# Tracing the interface between a nanobody and a HipA subdomain protein

The starting design was a 123-residue nanobody that sat with all three of its CDR loops against the strands and adjoining loops of its target, a HipA N-terminal subdomain 1 domain-containing protein from Kosmotogaceae. All structures and binding outcomes here were predicted by computer, and none was measured.

Target sequence: MRKAVLYYRAEPDRKIPIGFLVFDGKHYSFEYDETALKNSETSSLIDILPFSRQTVTYSNKLFPFFSRRLPDKKRRDYHTILDRFGIRNNAELELLFVNNGRLPTDNFEITEIR

Starting nanobody: QVQLVESGGGLVQAGGSLRLSCTASGRTFSLRSMAWFRQAPGKERDRVSAIHLILGRTWYHDSVKGRFTISRDNAKNTVYLQMNSLKPEDTAVYYCAAKTSFISDNPDSFDYWGQGTQVTVSS

Predicted starting complex, target first:
């Protein structure tokens, strides 16, 4: 069972919690942080995200918002990447957490919570 | 299905201290927030304090700020309420509550409740 926080990097040294990604061993769920829903700075960011503001969003698969941050499985070096990081199981979540799910095109990051 | 069990209530003199505990069992992985409520006879049940189980963020009713501290032990699935500088008006049945989602129209709406523990503060 895995839990993570989706952050928005508002400043180089300041990140704001946006929501929570949870995997219970079978299903993924996502829900927003209630403070982020009420904060005018983050509410407009939330409006463009593909998750419900009013309910927990569920899926059998890692949501596209997160999975688009991962290396393509069809890459020639995909298994080399897994071997480099010692990944044997839950490759999607492990890859997501290796670089905090960062993309050069946005300011989101994902941090696993123990 | 989650069960909540409170302990630590009792009789104490004004100015004294008590520590309440609430232990969760069952499907505790799904819990997102826990809170303490209190209800005095003839009064509505009021939220006293709450804690965010992922971020650790806390909330306190104005009447208890600086006197009460909520904390958690995730390994034991337990939340505590340290109550210092107790006053007779703190006398109430204290309830532990938990919910499985942060999204709610009503901040006082919780999914699971304990049976309550009596706190009595004498003059």
């Amino acid at each position: 069972m895995r839990k993570a926080v989706l952050y928005y990097r508002a400043e180089p040294d300041r990140k704001i919690p946006i929501g929570f990604l949870v995997f219970d061993g079978k299903h993924y769920s996502f829900e927003y942080d209630e403070t982020a829903l009420k904060n005018s700075e983050t509410s407009s960011l939330i409006d463009i995200l593909p998750f419900s503001r009013q309910t927990v969003t569920y899926s059998n698969k890692l949501f596209p918002f997160f999975s688009r941050r991962l290396p393509d499985k069809k890459r020639r070096d995909y298994h080399t990447i897994l071997d480099r990081f010692g990944i044997r199981n839950n490759a999607e979540l492990e890859l997501l957490f290796v670089n905090n799910g960062r993309l050069p095109t946005d300011n989101f990051e994902i941090t696993e919570i123990r | 299905q989650v069960q909540l069990v409170e302990s630590g209530g009792g009789l104490v003199q004004a100015g004294g201290s008590l520590r309440l505990s609430c232990t969760a069992s069952g499907r505790t992985f799904s819990l997102r927030s826990m809170a303490w409520f209190r209800q005095a006879p003839g009064k509505e049940r009021d939220r006293v304090s709450a804690i965010h189980l992922i971020l650790g963020r806390t909330w306190y009713h104005d009447s208890v700020k600086g006197r009460f501290t909520i904390s958690r032990d995730n390994a034991k699935n337990t939340v505590y309420l340290q109550m210092n500088s107790l006053k007779p008006e703190d006398t109430a049945v204290y309830y532990c509550a938990a919910k499985t989602s942060f999204i709610s129209d009503n901040p006082d709406s919780f999914d699971y409740w304990g049976q309550g523990t009596q706190v009595t503060v004498s003059s």

Residues are numbered sequentially along each chain, without an antibody numbering scheme. In CDR1, Phe29 lay against target Met1, Lys3, Val22 and Asp24, while Arg32 formed a salt bridge with target Glu31, close to the like charge of Lys3. In CDR2, His52, Ile54 and Leu55 gathered around target Phe20, and Arg57 reached target Asp33 and Thr35. In CDR3, Ser101, Phe102 and Ile103 converged on target Glu31. This was the first working design.

## Phe102 to Tyr and Asp105 to Glu

Replacing Phe102 with Tyr and Asp105 with Glu was predicted to destabilize the complex. Phe102 had rested against target Phe20 and Glu31, with a backbone hydrogen bond to the latter, whereas Asp105 had no steady partner. An added hydroxyl may be awkward in that packed site, but the variant could not be placed reliably.

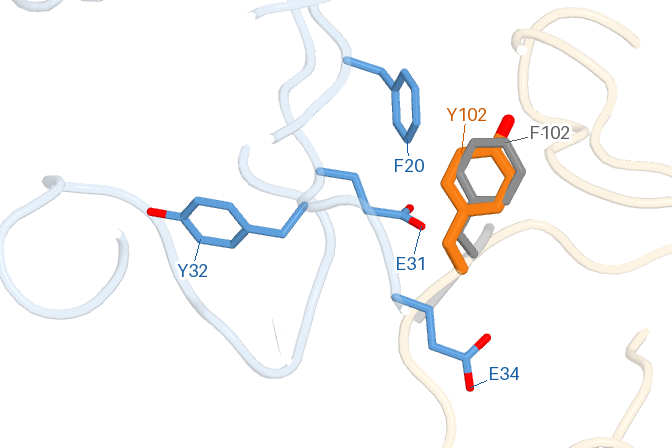
Binder Phe102 to Tyr, with the old side chain gray, the new one orange, and target Phe20, Glu31, Tyr32 and Glu34 blue. In every panel, a dashed line is a polar contact in that particular model; the description keeps to bonds found in a majority of the models.

## Phe29 to Asp and Asp105 to Glu

Phe29 to Asp, paired with Asp105 to Glu, also lowered predicted stability. No dependable pose emerged. Aspartate would remove the ring that covered target Met1 and Val22 and bring a negative charge near target Asp24, a plausible cost, although the replacements were not separated.

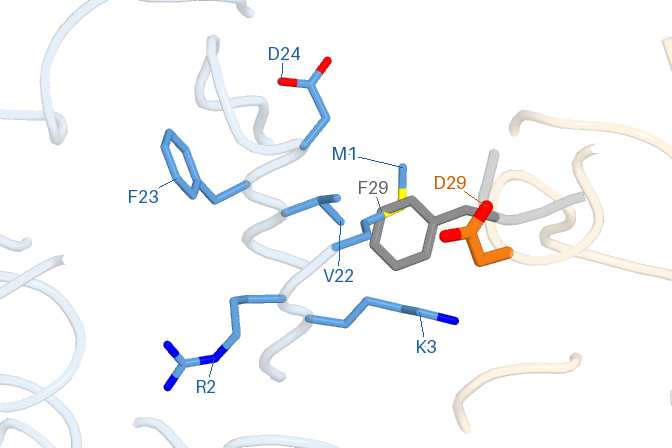
Binder Phe29 to Asp beside target Met1, Lys3, Val22 and Asp24.

## Thr100 to Asp

On its own, Thr100 to Asp was predicted to destabilize the complex severely. The threonine had only grazed target Glu31, so lost contacts hardly explain the result, and the variant's placement was uncertain. Repulsion from Glu31 or a change in the shape of CDR3 could have been responsible.

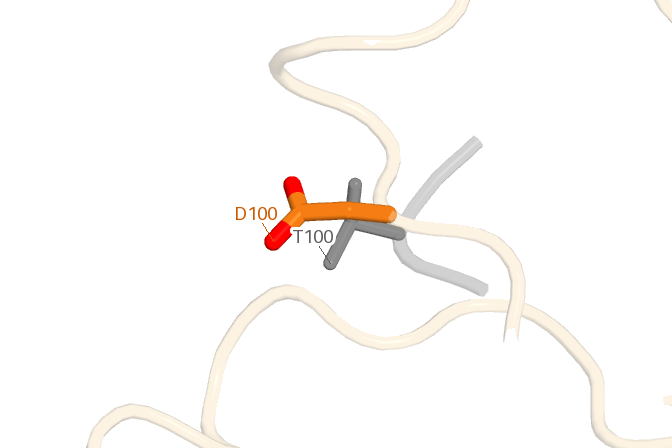
Binder Thr100 to Asp, with no target residue near enough to be drawn.

## Leu55 to Ile and Arg57 to Thr

A large predicted destabilization followed Leu55 to Ile with Arg57 to Thr. Leu55 had nestled among target Val5, Pro17 and Phe20, while Arg57 made a salt bridge to target Asp33 and a hydrogen bond to Thr35. The new contacts were unresolved, but threonine cannot supply that charge, and isoleucine's branch near the backbone may fit the patch less well.

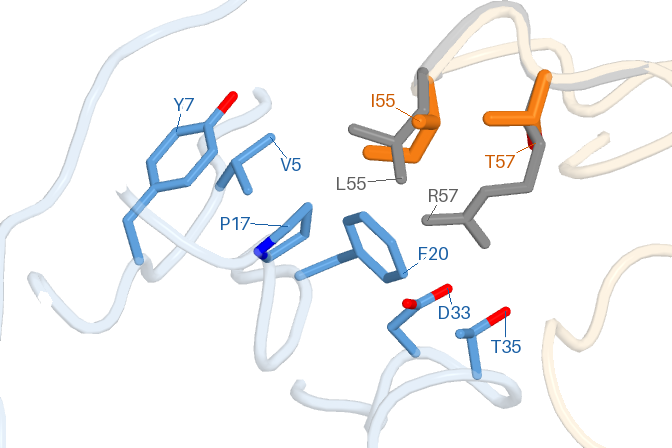
Binder Leu55 to Ile and Arg57 to Thr, laid onto the earlier pose, with target Val5, Pro17, Phe20, Asp33 and Thr35.

## Phe29 to Leu and Phe102 to Tyr

The variant combining Phe29 to Leu with Phe102 to Tyr gave a less stable modelled complex. It had no well-defined binding position. Leucine offers less flat surface to the target patch around Met1 and Val22, and the tyrosine may have disturbed packing at target Phe20. Either could account for the loss.

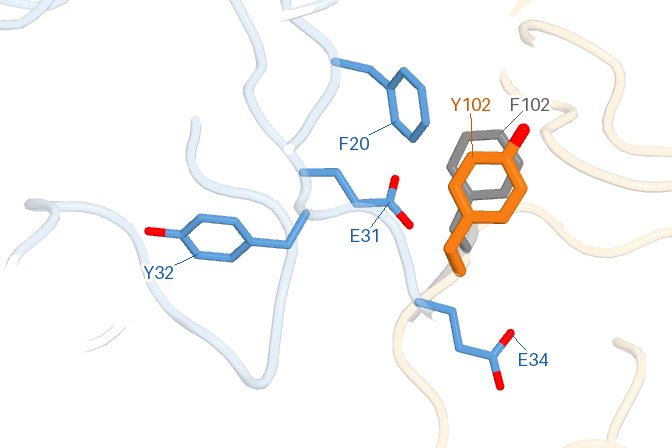
Binder Phe102 to Tyr among target Phe20, Glu31, Tyr32 and Glu34.

## His52 to Asn and Phe102 to Tyr

His52 to Asn together with Phe102 to Tyr was predicted to destabilize the complex. Both original rings had leaned on target Phe20, and their successors could not be located with confidence. Tyr102 had now fared poorly with different companions, which cast suspicion on its hydroxyl without isolating it.

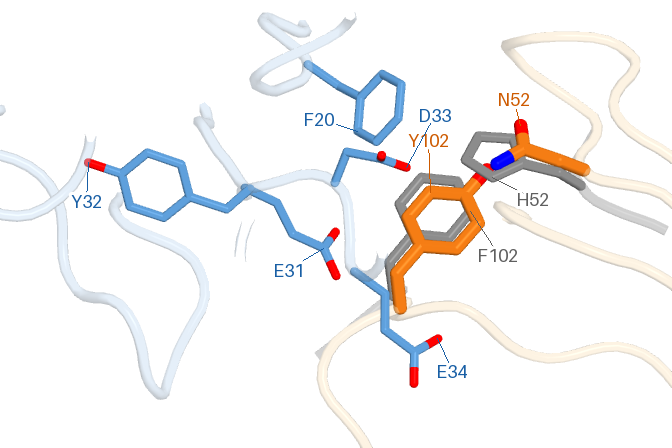
Binder His52 to Asn and Phe102 to Tyr near target Phe20, Glu31 and Asp33.

## Arg57 to Asn and Ser101 to Lys

Predicted stability fell sharply with Arg57 to Asn and Ser101 to Lys, so the starting sequence remained the working design. Asparagine gave up the charge that paired with target Asp33. Lysine might seem a good partner for target Glu31, but it may be too long to reproduce serine's close hydrogen bond. The pose was too uncertain to tell.

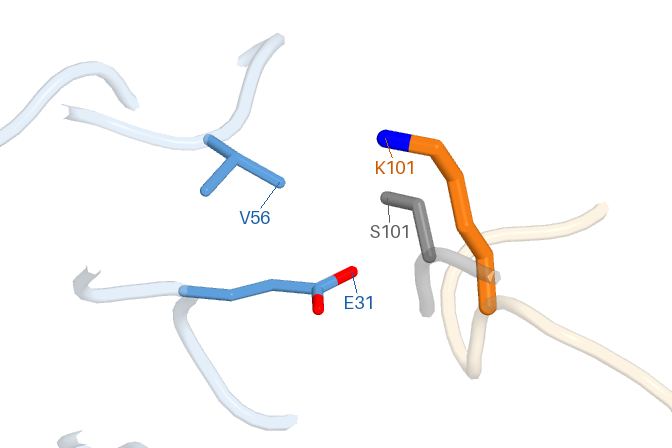
Binder Ser101 to Lys with target Glu31 and Val56.

## Ile54 to Leu and Ile103 to Leu

Ile54 to Leu and Ile103 to Leu were predicted to stabilize the complex, and both entered the working design. Leu54 kept the contact with target Phe20 and also reached Lys3 and Ile113. Leu103 retained target Glu31, Gln54 and Thr55 and added Val56. Moving the side-chain branch outward apparently let the same hydrophobic volume cover more of the target, though either replacement might have supplied the gain.

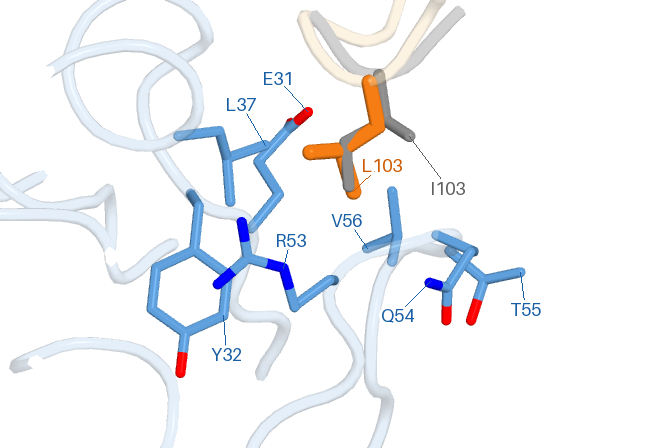
Binder Ile103 to Leu against target Glu31, Gln54, Thr55 and Val56.

## His52 to Asn and Asn106 to Lys

With His52 to Asn and Asn106 to Lys, the modelled complex became more stable, and the pair was carried forward. The contacts did not explain why. Where histidine had packed against target Phe20, Asn52 merely brushed Phe20 and Asp33, and binder position 106 had no steady contact before or after. Asn52 was evidently acceptable alongside Phe102 and the new leucines.

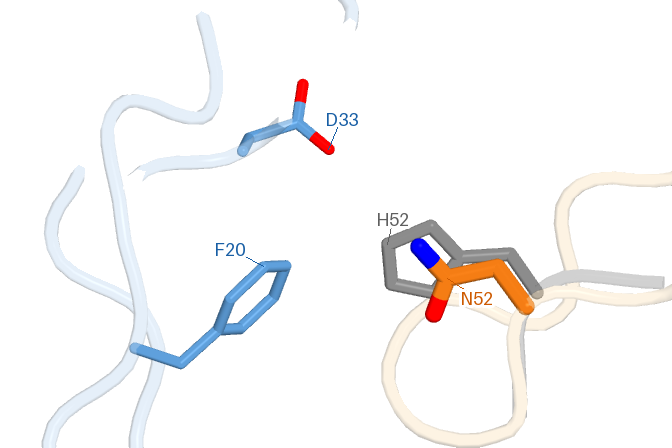
Binder His52 to Asn beside target Phe20 and Asp33.

## Arg32 to Tyr and Leu103 to Glu

Changing Arg32 to Tyr and Leu103 to Glu strongly destabilized the predicted complex. Tyrosine removed the charge that bridged to target Glu31, while glutamate put an acid where leucine had packed against that same residue. No reliable arrangement was found, but both replacements would be expected to worsen the charge balance there.

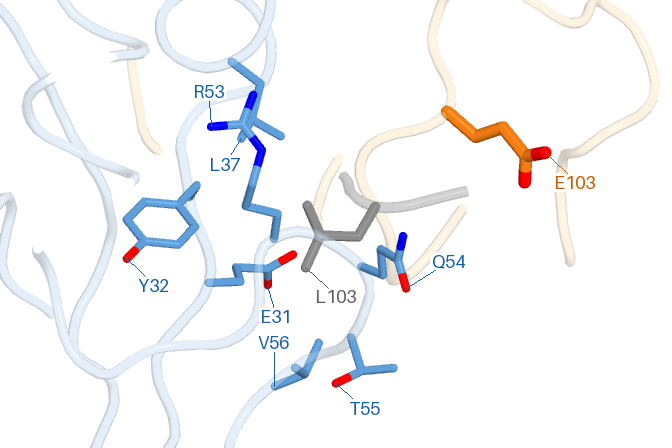
Binder Leu103 to Glu, superimposed on the earlier pose, with target Glu31, Gln54, Thr55 and Val56.

## Arg57 to Lys and Ser101 to Arg

Arg57 to Lys with Ser101 to Arg was predicted to destabilize the complex greatly. The new contacts could not be established. Lysine preserves the charge but lacks the broad guanidinium group that probably helped Arg57 engage target Asp33 and Thr35 together. An arginine may also have crowded the place where Ser101 hydrogen-bonded to target Glu31.

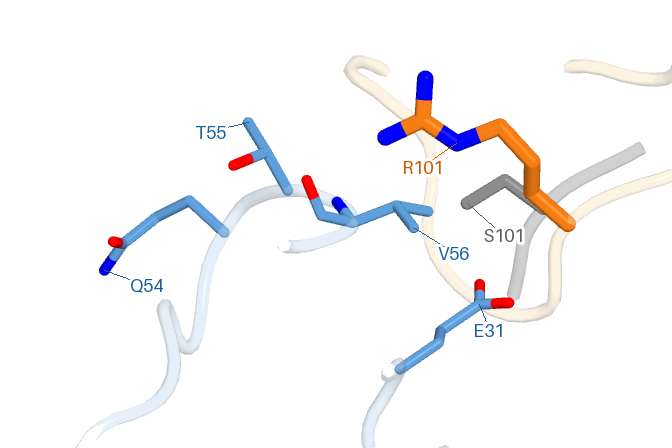
Binder Ser101 to Arg near target Glu31, Gln54, Thr55 and Val56.

## Leu55 to Ile and Arg57 to Thr, revisited

Repeated on the updated working design, Leu55 to Ile and Arg57 to Thr again caused a large loss of predicted stability. The nanobody once more lacked a convincing pose. The neighbouring Asn52 and Leu54 apparently could not compensate for altered packing at target Val5, Pro17 and Phe20 combined with loss of the bridge to Asp33.

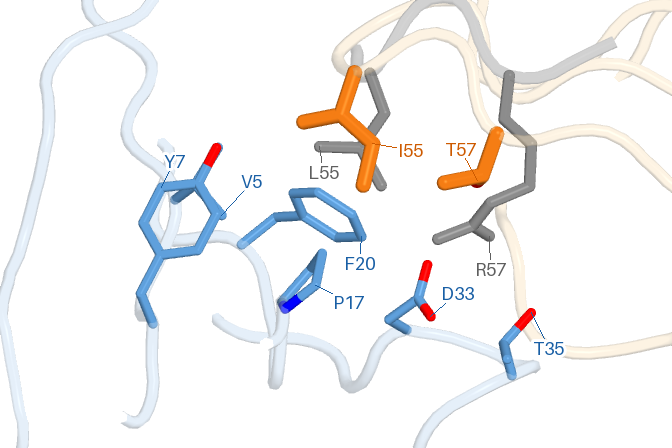
Binder Leu55 to Ile and Arg57 to Thr with target Val5, Pro17, Phe20, Asp33 and Thr35.

## Arg32 to Tyr and Arg57 to Lys

The computed complex was far less stable with Arg32 to Tyr and Arg57 to Lys. These arginines had formed salt bridges to target Glu31 and Asp33, respectively. The variant's geometry was left in doubt, but removing one bridge while reshaping the other probably undermined the hold on this acidic stretch.

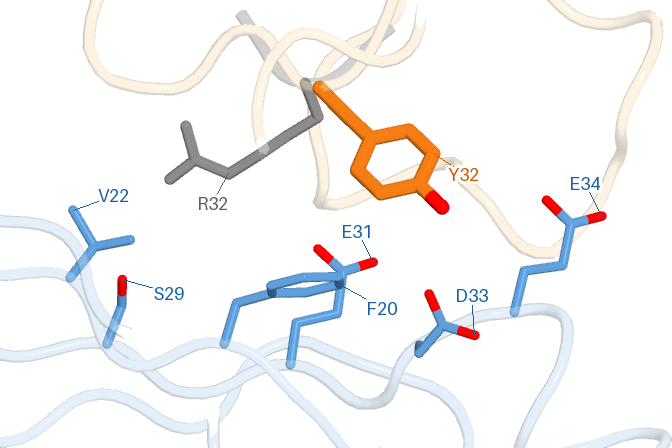
Binder Arg32 to Tyr with target Phe20, Val22, Glu31 and Asp33.

## Phe29 to Trp and Thr100 to Arg

Phe29 to Trp and Thr100 to Arg were predicted to destabilize the complex. In the working design, Phe29 touched target Met1 and Asp24. Tryptophan kept Met1, lost Asp24 and made a backbone hydrogen bond to target Lys3. Arg100, like threonine, only skimmed target Glu31 and formed no salt bridge. The larger side chains seem to have added bulk without improving the fit.

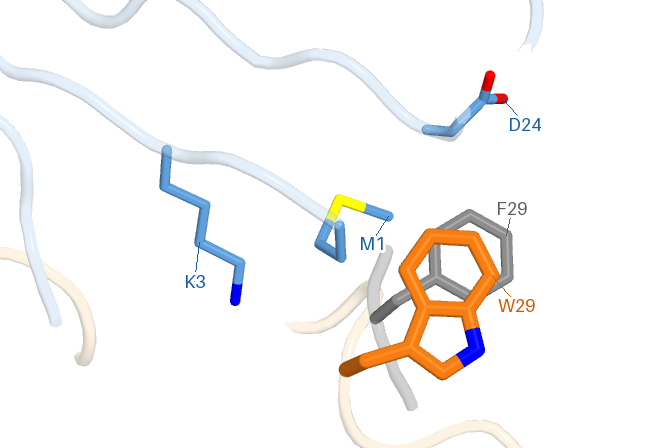
Binder Phe29 to Trp beside target Met1, Lys3 and Asp24.

## Ser101 to Gln and Leu103 to Ser

Ser101 to Gln combined with Leu103 to Ser brought a steep drop in predicted stability. Without a trustworthy pose, the old contacts were the only guide. Glutamine may have overshot serine's hydrogen bond to target Glu31, and a serine at binder position 103 would leave much of the target surface along Gln54, Thr55 and Val56 uncovered.

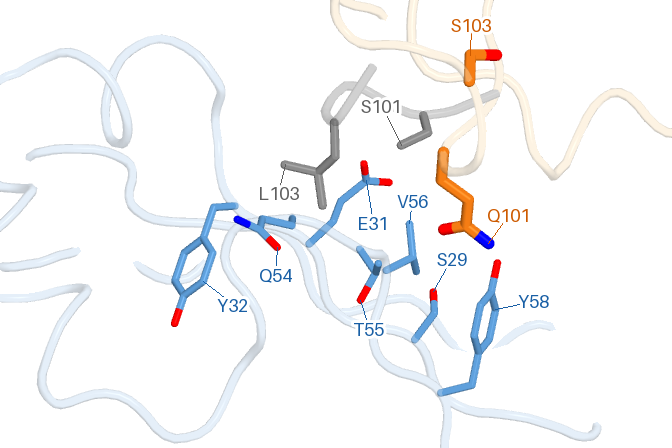
Binder Ser101 to Gln and Leu103 to Ser, overlaid on the earlier pose, with target Glu31, Gln54, Thr55 and Val56.

## Asn52 to Asp and Ser101 to Ile

Asn52 to Asp and Ser101 to Ile heavily destabilized the modelled complex, leaving the working design unchanged. Isoleucine has no hydroxyl to offer target Glu31, and Asp52 would put a negative charge near target Asp33. Both explanations remained tentative because the variant could not be positioned with confidence.

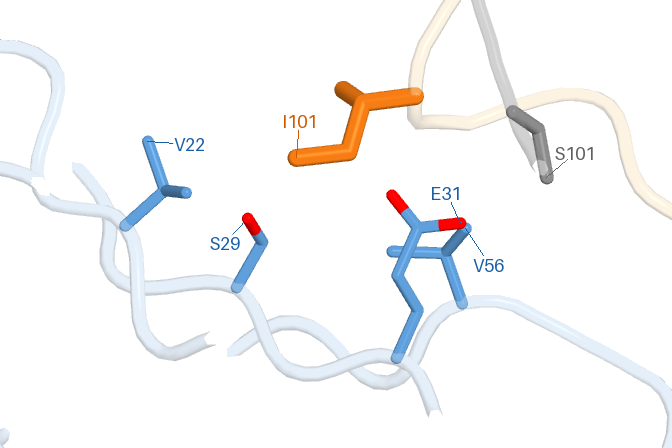
Binder Ser101 to Ile, placed on the earlier pose, with target Val22, Ser29, Glu31 and Val56.

## Leu54 to Met

The single replacement Leu54 to Met was predicted to stabilize the complex and was kept. Methionine met the same target residues as leucine: Lys3, Phe20 and Ile113. With no new partner to explain the gain, a reasonable inference is that its flexible, unbranched chain settled more comfortably among them.

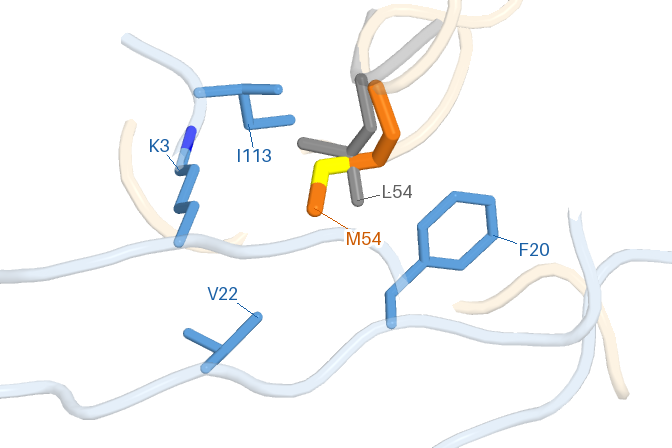
Binder Leu54 to Met among target Lys3, Phe20, Val22 and Ile113.

## The final design and what the target favors

The best design carried His52 to Asn, Ile54 to Met, Ile103 to Leu and Asn106 to Lys. Its complex was predicted to be far more stable than the starting one, although confidence in the modelled interface was only moderate.

Final nanobody: QVQLVESGGGLVQAGGSLRLSCTASGRTFSLRSMAWFRQAPGKERDRVSAINLMLGRTWYHDSVKGRFTISRDNAKNTVYLQMNSLKPEDTAVYYCAAKTSFLSDKPDSFDYWGQGTQVTVSS

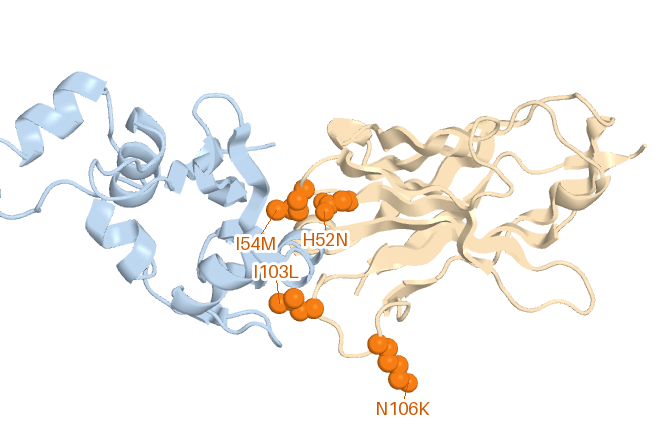
The whole final complex, with the target pale blue, the binder pale orange and the side chains that differ from the start as orange spheres.

The predictions favored a binder that surrounds target Phe20 with nonpolar side chains, here Met54, Leu55 and Phe102. Shape mattered as well as hydrophobicity, most clearly at binder position 54, where methionine outperformed leucine in isolation. On the flanks, the favored design kept Phe29 over target Met1, Lys3 and Val22 through Asp24, and placed Leu103 against target Glu31, Gln54 and Thr55. That leucine's contact with target Val56 did not persist in the final model. Binder Asn52 and Lys106 arrived together and had no clear interface role.

The target's acidic residues were best served by particular partners: binder Arg32, the small hydroxyl side chain of Ser101 and a backbone hydrogen bond from Phe102 for target Glu31, and binder Arg57 for target Asp33 and Thr35. Every variant that replaced either arginine or Ser101 lost heavily in predicted stability, though each carried a second replacement.

The predictions argued directly against aspartate at binder position 100. With the weaker evidence of paired replacements, they also disfavored acids at 29, 52 and 103, leucine or tryptophan at 29, isoleucine at 55, tyrosine at 102 and serine at 103. No variant that added positive charge at 100 or 101 improved matters. Overall, they favored preserving the existing salt bridges and hydrogen bonds while refining the hydrophobic side chains beside them.